The starting design is an antibody Fv that sits on the ribosomal silencing factor RsfS from Pseudomonadota, mainly through its VH loops. All structures and binding effects here are computed, not measured in a laboratory.

Target: MNANELKTLVEHSLAELKAVDVETIDLAGKTDIADYMIVASGTSDRHLHALADKVHDDSKAAGHPPLGMEGEDSRDWVLVDLGDIIVHLMRPETRELYALEKLWSLPPTRS

Starting design: VH: QVQLVQSGAEVKKPGASVKVSCKAFGYKFHYYPLHWVRQAPGQGLEWVGWIQILFDDANYAQKFQGRVTMTRDTSISTAYMELSRLRSDDTAVYYCARDKFGVHAPYIWGQGTMVTVSS VL: DIQMTQSPSSVSASVGDRVTIACRASESVSNALNWYQQRPGKAPQLLIYAASRLDSGVPSRFSGSGSGTDFTLTINSLQPEDFATYYCQQSYNGSWTFGGGTKLEIK

Predicted structure:
Amino acid sequence: MNANELKTLVEHSLAELKAVDVETIDLAGKTDIADYMIVASGTSDRHLHALADKVHDDSKAAGHPPLGMEGEDSRDWVLVDLGDIIVHLMRPETRELYALEKLWSLPPTRS
Amino acid sequence: QVQLVQSGAEVKKPGASVKVSCKAFGYKFHYYPLHWVRQAPGQGLEWVGWIQILFDDANYAQKFQGRVTMTRDTSISTAYMELSRLRSDDTAVYYCARDKFGVHAPYIWGQGTMVTVSS
Amino acid sequence: DIQMTQSPSSVSASVGDRVTIACRASESVSNALNWYQQRPGKAPQLLIYAASRLDSGVPSRFSGSGSGTDFTLTINSLQPEDFATYYCQQSYNGSWTFGGGTKLEIK
Repeated sequence: MNANELKTLVEHSLAELKAVDVETIDLAGKTDIADYMIVASGTSDRHLHALADKVHDDSKAAGHPPLGMEGEDSRDWVLVDLGDIIVHLMRPETRELYALEKLWSLPPTRS
Repeated sequence: QVQLVQSGAEVKKPGASVKVSCKAFGYKFHYYPLHWVRQAPGQGLEWVGWIQILFDDANYAQKFQGRVTMTRDTSISTAYMELSRLRSDDTAVYYCARDKFGVHAPYIWGQGTMVTVSS
Repeated sequence: DIQMTQSPSSVSASVGDRVTIACRASESVSNALNWYQQRPGKAPQLLIYAASRLDSGVPSRFSGSGSGTDFTLTINSLQPEDFATYYCQQSYNGSWTFGGGTKLEIK
């Protein structure tokens, strides 16, 4: 499964569990460590962890077991690393506070 | 398990530059920003800057803008801080610290590197 | 950069005392305020993040409160290991600045 197909799978997994404000960021020209970043919100800590579990389980079932997860004990932010894709799942207030999309919208000036 | 190991102590003359390294063990290096924080003898903590490892993108405290450069080499899980045009009040212990996921706070600290600037 | 002001700069107290340390930001940092403990010769350790949330393994005698510009760290029933320097640090915007520190000394 290529990065575009994995991206589509993850977007579908998130939509199936009604993730809020799903945004996919193309990382070409920003880094070569991953191809896409997907940012989405959950409406509660349970919803957030259900989204993370869904992404984890669906990617694993498709032959792409995640390389790692961070924030599993967190109430407001979880990372799922799929290699080519990095998924950030956040509560809406956490997402607004840290504004990850704004921080990572600028192209790298050095590399 | 999770550990940051810094390069050894440095003695420099005023006007020189210093480059401190920080090697990461036990975690995925690009998952976290890395902070640099210094502490002069008997003084408080001073945030120098941080680097977004994933993007090789650094931000510096205003005081250090133009004198500090933070870089990294992901192939060896190592970050660097270079401070130029050293003066005696740059004498301090320099720490690298891995961010706490989701907080923007130094969390897992290296052992510190003493940089002494004297004539 | 957001300026962080701590008070007092030092305090003397006895084992069993209650101590309160204040931190003020030059502009609102919402609840993005962290507290650190530093024992002599050691690297700092995170105690509290997001103004009031205890980091894993931090004793419940530590508590934090406040939002916006005014924050406090409270230590109930001081223990011998609590004699250290305490720093606040904002993680809201820009440069993640530290306060000047409050040294807590045994009386």

Numbering is sequential along each chain, rather than by an antibody scheme. In CDR-H1, VH Tyr31 and Tyr32 hydrogen-bond to target Asp81 and Glu70, respectively. CDR-H2 lies against the target loop around Thr31, while CDR-H3 reaches target Trp77 and Tyr98. VL Arg53 forms a salt bridge with target Asp76, and VL Tyr92 touches target Leu97. Each variant is compared with the parent sequence, meaning the best design so far.

## Variant 1: CDR-H3

Q: What does VH F101P + H104G do? VH Phe101 covers target Glu70, Gly71 and Trp77 through Leu79, while VH His104 touches target Tyr98.

A: Predicted affinity is about the same, so the parent sequence stays. In a shifted pose, VH Pro101 touches only target Trp77, while VH Asp99 and the VH Gly104 backbone hydrogen-bond to target Tyr98. These bonds may offset the lost packing.

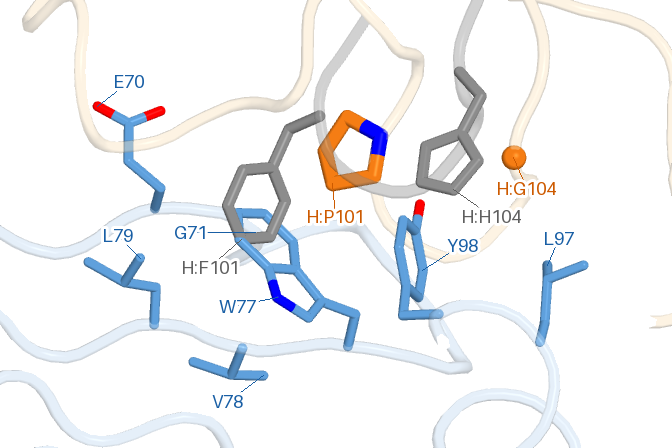
VH F101P + H104G near target Glu70, Trp77 and Tyr98, with old side chains gray, new ones orange and target residues blue. Each close-up shows one of several predicted models, with close polar atoms joined by dashes; the text goes by what most predictions agree on, which may be fewer bonds.

## Variant 2: CDR-H2 and CDR-H3

Q: How does VH D56E + H104V fare? VH Asp56 has no stable contact, and VH His104 rests against target Tyr98.

A: It gives a predicted gain and becomes the parent sequence. VH Val104 still meets target Tyr98, and VH Glu56 stays free. VH Trp50 and Thr74 now reach target Leu103 and Ile33, respectively, which may outweigh contacts lost nearby. Neither substitution can be credited alone.

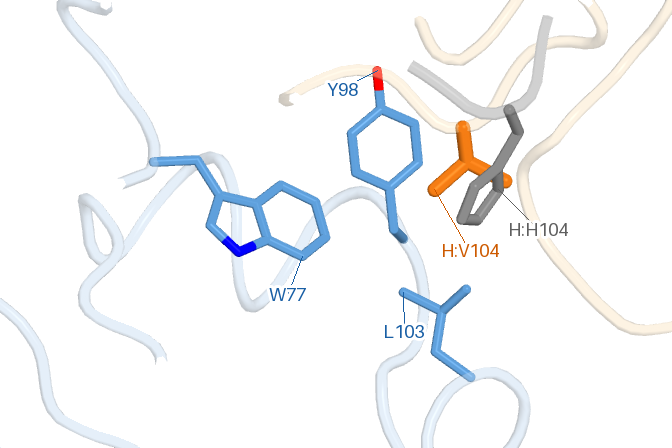
VH H104V beside target Trp77, Tyr98 and Leu103.

## Variant 3: CDR-H2 and CDR-L3

Q: VH Asn59 makes no lasting contact, and VL Ser91 grazes target Tyr98. What follows from VH N59E + VL S91F?

A: This is a poorer predicted binder and is dropped. VL Phe91 lies against target Tyr98, but VH Thr74 leaves target Ile33. The contacts do not clearly explain the loss.

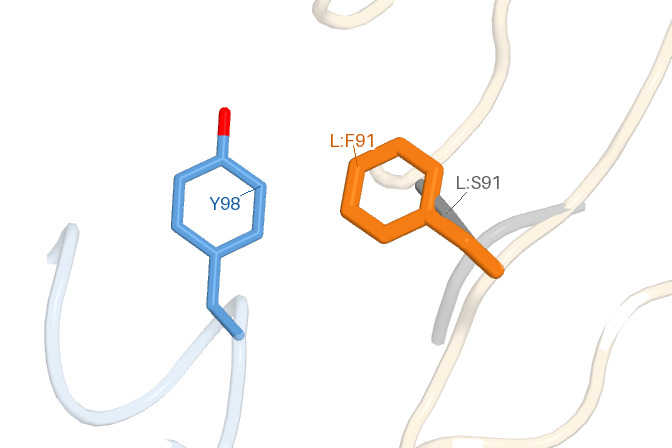
VL S91F next to target Tyr98.

## Variant 4: CDR-H1 and CDR-L3

Q: What about VH Y32F + VL S91R? VH Tyr32 hydrogen-bonds to target Glu70, and VL Ser91 only brushes target Tyr98.

A: A large predicted loss rules it out. VH Phe32 lacks the hydroxyl for that bond, VL Arg91 meets target Leu97, and the pose moves. Both the missing bond and a charge beside a hydrophobic residue could contribute.

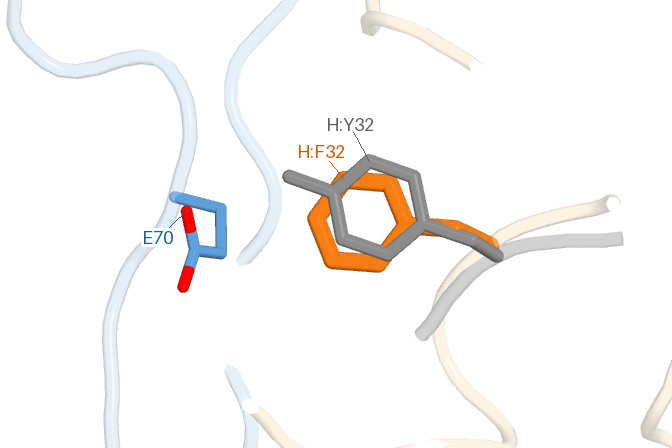
VH Y32F beside target Glu70.

## Variant 5: CDR-H2 and CDR-H3

Q: VH Glu56 has no steady partner, and VH Gly102 lightly touches target Trp77 and Tyr98. What does VH E56D + G102P do?

A: It is expected to enhance affinity, and both substitutions carry forward. VH Pro102 presses against target Trp77, VH Gln52 hydrogen-bonds to target Trp104, and VH Leu54 regains target Ile86. The restored VH Asp56 remains free. Proline plausibly adds nonpolar surface and stiffens the loop, though its effect is not isolated.

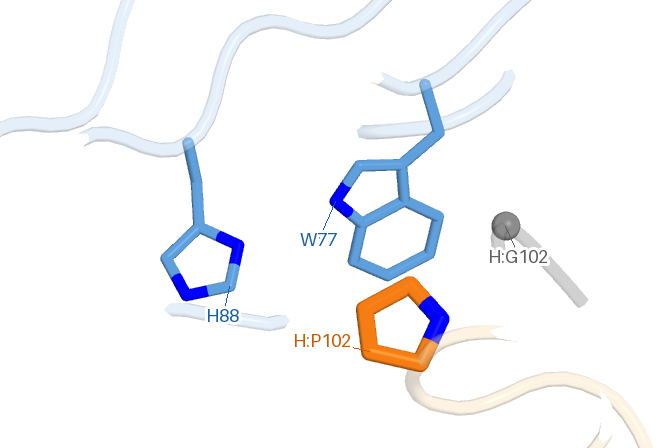
VH G102P near target Trp77 and His88, with the old binder laid onto the new pose.

## Variant 6: CDR-H2 and CDR-H3

Q: How does VH F55Y + F101I compare? VH Phe55 touches target Leu27, Lys30, Thr31 and Trp104, while VH Phe101 spans the target strands around Glu70 and Trp77.

A: Predicted binding hardly changes, and the parent sequence stands. VH Tyr55 adds a hydrogen bond to the target Trp104 backbone, but VH Gln52 loses its bond to that residue. VH Ile101 keeps only target Trp77. The changes may roughly cancel.

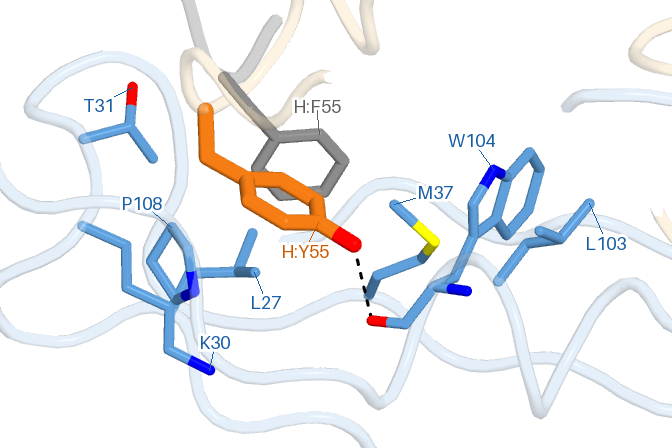
VH F55Y among target Leu27, Lys30, Thr31 and Trp104.

## Variant 7: CDR-H1

Q: VH Tyr31 lies on target Glu70 and Leu79 and bonds to target Asp81, while VH Tyr32 bonds to target Glu70. What happens with VH Y31T + Y32H?

A: The pair is expected to reduce affinity and is set aside. VH Thr31 touches only target Leu79, and VH His32 contacts target Glu70 and Trp77. Losing both hydrogen bonds to the acidic patch is a likely cause.

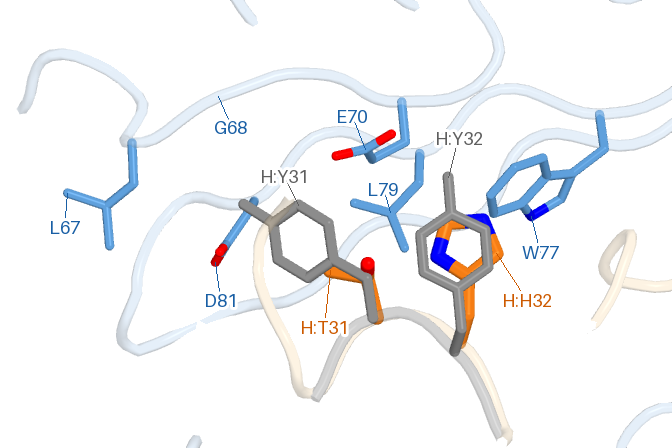
VH Y31T + Y32H facing target Glu70, Trp77, Leu79 and Asp81.

## Variant 8: CDR-H1

Q: What does VH Y31F + Y32H do to the same tyrosines, the partners of target Asp81 and Glu70?

A: The result is a predicted loss, so neither substitution is kept. VH His32 hydrogen-bonds to target Glu70, and VH Phe31 preserves the ring contacts and adds target Ile86. It cannot bond to target Asp81, however, which suggests that the hydroxyl matters beyond the ring.

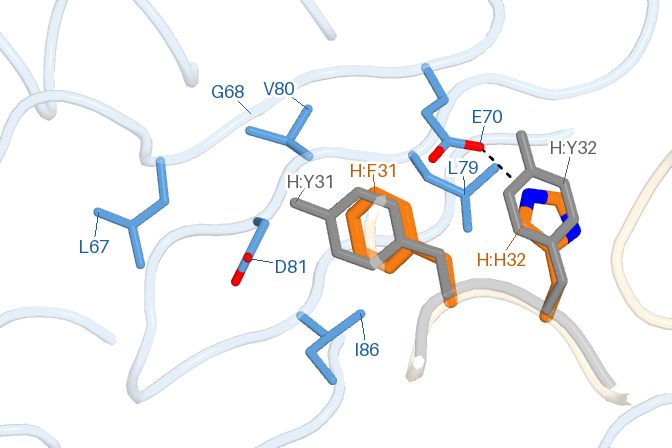
VH Y31F + Y32H near target Glu70, Leu79, Asp81 and Ile86.

## Variant 9: CDR-H1 and CDR-H3

Q: VH Lys28 skims target Leu67, and VH Phe101 covers target Glu70, Gly71 and Trp77 through Leu79. How does VH K28R + F101L fare?

A: It is a comparable predicted binder and is not adopted. VH Arg28 forms a salt bridge with target Asp81, and VH Leu101 meets target Trp77 and Leu100. These may compensate for reduced strand coverage and the loss of the VH Gln52 hydrogen bond.

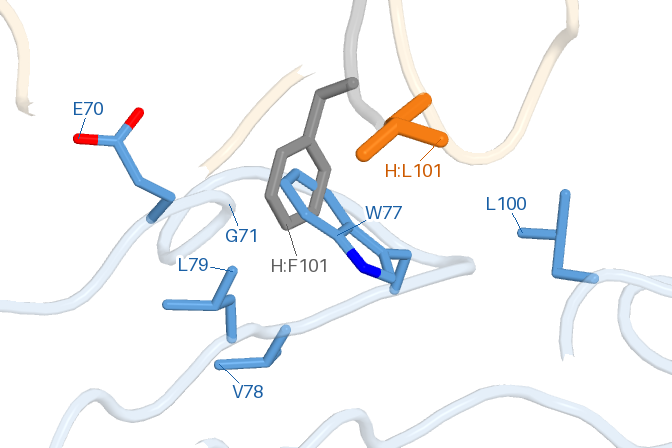
VH F101L among target Glu70, Trp77, Leu79 and Leu100.

## Variant 10: CDR-H1 and CDR-H2

Q: What comes of VH Y31F + F55V? VH Tyr31 bonds to target Asp81, and VH Phe55 nestles among target Leu27, Lys30, Thr31 and Trp104.

A: This much poorer predicted binder is discarded. VH Phe31 keeps its packing without the hydrogen bond, and VH Val55 reaches only target Lys30. Valine is probably too short for this site, compounding the missing hydroxyl.

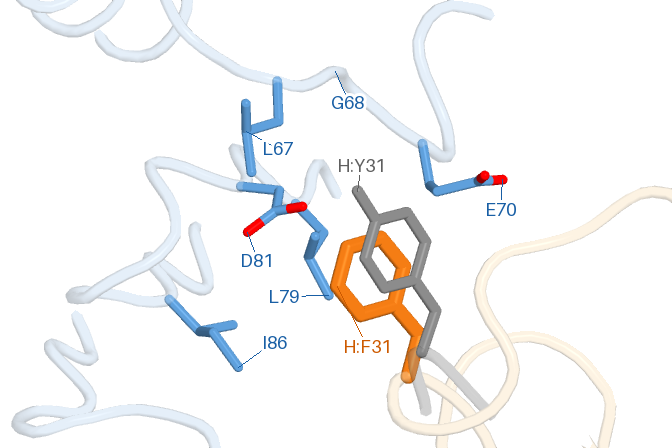
VH Y31F beside target Glu70, Leu79 and Asp81.

## Variant 11: CDR-L1 and CDR-L2

Q: VL Ala32 touches target Leu97, and VL Arg53 pairs with target Asp76. What is the effect of VL A32Y + R53D?

A: It is expected to reduce affinity sharply, so the parent sequence stays. VL Tyr32 bonds to the target Leu97 backbone and touches target Tyr98, but the salt bridge and the VH Gln52 bond disappear. VL Asp53 has no stable contact and may be repelled by target Asp76.

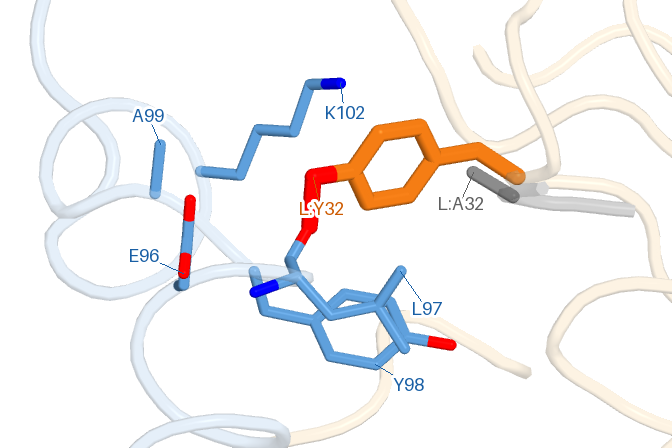
VL A32Y near target Leu97 and Tyr98, with the old binder laid onto the new pose.

## Variant 12: CDR-H1 and CDR-H3

Q: What about VH Y31F + F101P? VH Tyr31 bonds to target Asp81, and both old rings contact target Glu70 and Leu79.

A: The predicted loss is large, and the pair is dropped. The pose changes, both positions leave target Glu70, and VH Pro101 meets target Trp77 and Trp104. A new salt bridge from VH Lys28 to target Asp81 apparently cannot replace the lost packing and the VH Tyr31 and Gln52 hydrogen bonds.

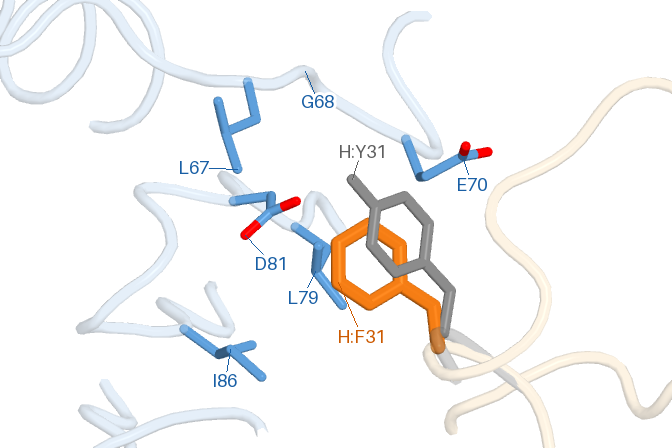
VH Y31F with target Glu70, Leu79, Asp81 and Ile86.

## Variant 13: CDR-H3 and CDR-L3

Q: VH Val104 rests on target Tyr98, while VL Asn93 grazes target Leu97 through Ala99 and Lys102. How does VH V104H + VL N93I compare?

A: It is a better predicted binder and becomes the parent sequence. The restored VH His104 touches target Tyr98 and hydrogen-bonds to its backbone, which a valine side chain cannot do. VH Val103 also meets that tyrosine. These contacts may explain the gain, although VL Ile93, with no steady contact, could contribute indirectly.

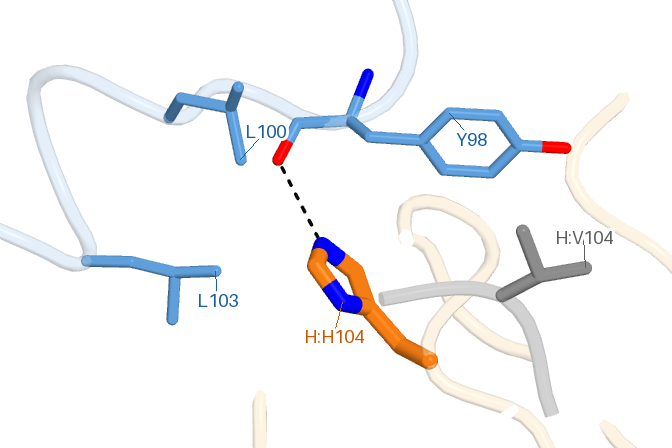
VH V104H beside target Tyr98, Leu100 and Leu103.

## Variant 14: CDR-H2 and CDR-H3

Q: What does VH L54Y + F101W do? VH Leu54 touches target Thr31, Ile33 and Ile86, and VH Phe101 now sits among target Trp77, His88, Leu100 and Trp104.

A: A large predicted loss leaves the parent sequence in place. VH Tyr54 keeps the same partners, including a backbone bond to target Thr31, and VH Trp101 trades target His88 for Leu103. The contacts do not explain the drop, though the larger rings may crowd their sites.

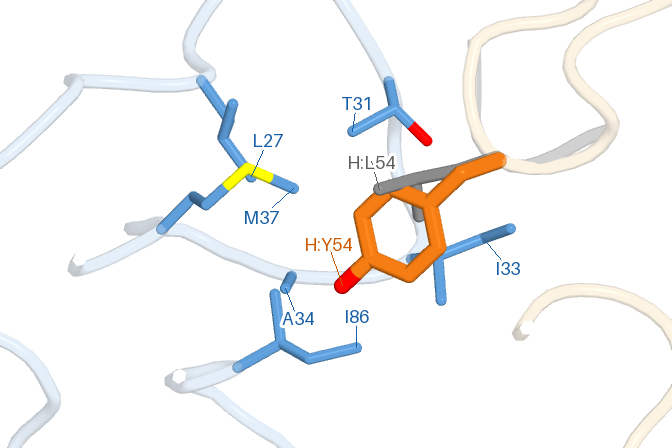
VH L54Y among target Thr31, Ile33 and Ile86.

## Variant 15: CDR-H3

Q: VH Phe101 contacts target Trp77, His88, Leu100 and Trp104, and VH His104 bonds to the target Tyr98 backbone. What follows from VH F101R + H104Y?

A: It is expected to reduce affinity and is not kept. VH Tyr104 retains the bond and adds target Leu100 and Leu103, but VH Arg101 holds only the two tryptophans. Its charge probably suits this largely nonpolar site poorly.

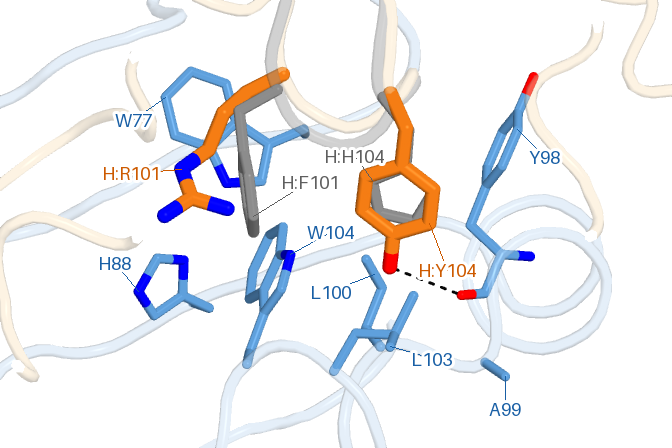
VH F101R + H104Y near target Trp77, Tyr98, Leu100 and Trp104.

## Variant 16: CDR-H2 and CDR-L1

Q: How does VH F55T + VL A32Y fare? VH Phe55 contacts target Leu27, Lys30, Thr31, Met37 and Trp104, and VL Ala32 touches target Leu97.

A: It is a far poorer predicted binder and is rejected. VH Thr55 keeps only target Lys30 and Trp104, the pose moves, and the VH Gln52 bond breaks. Lost hydrophobic packing is a likely cause, though VL Tyr32 may also be costly despite bonding to the target Leu97 backbone.

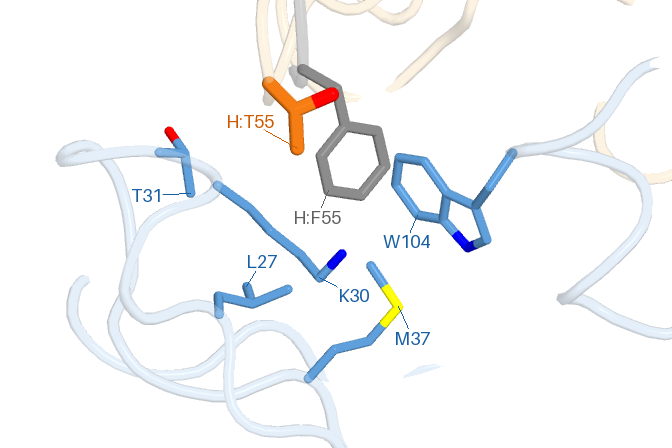
VH F55T among target Leu27, Lys30, Met37 and Trp104.

## What RsfS wants from a binder

The best design is variant 13, a far better predicted binder than the start. Because VH positions 56 and 104 revert, its net change is only VH G102P + VL N93I.

Final design: VH: QVQLVQSGAEVKKPGASVKVSCKAFGYKFHYYPLHWVRQAPGQGLEWVGWIQILFDDANYAQKFQGRVTMTRDTSISTAYMELSRLRSDDTAVYYCARDKFPVHAPYIWGQGTMVTVSS VL: DIQMTQSPSSVSASVGDRVTIACRASESVSNALNWYQQRPGKAPQLLIYAASRLDSGVPSRFSGSGSGTDFTLTINSLQPEDFATYYCQQSYIGSWTFGGGTKLEIK

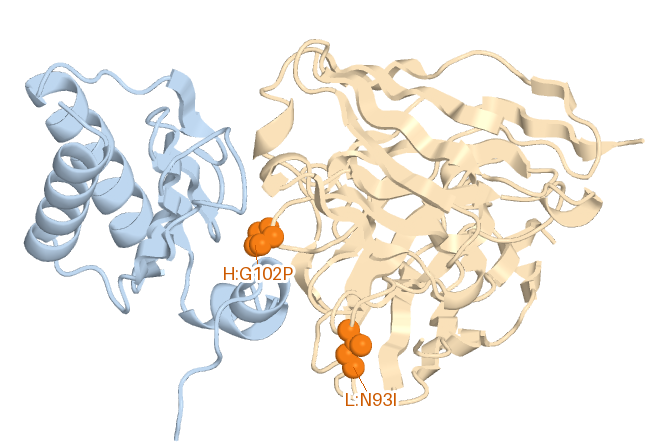
The final complex, with the target pale blue, the binder pale orange and side chains that differ from the start as orange spheres.

The predictions favor hydrogen-bond donors and positive charge opposite the target's acids: VH Tyr31 at target Asp81, VH Tyr32 at target Glu70, and VL Arg53 at target Asp76. In CDR-H2, they favor leucine at VH 54 against target Ile33 and Ile86, and an aromatic ring at VH 55 between target Leu27 and Trp104.

In CDR-H3, the favored arrangement places VH Pro102 against target Trp77, Thr94, Tyr98 and Leu100, with VH His104 bonded to the target Tyr98 backbone. VH 101 appears to suit a moderately sized nonpolar residue: phenylalanine is retained, and leucine and isoleucine are tolerated in the pairs tried.

Since substitutions come in pairs, single-position preferences remain inferences. The predictions argue against replacing VH Tyr31 or Tyr32, shrinking VH Phe55, reversing the charge of VL Arg53, or adding bulk at VH 54, VH 101, VL 32 or VL 91.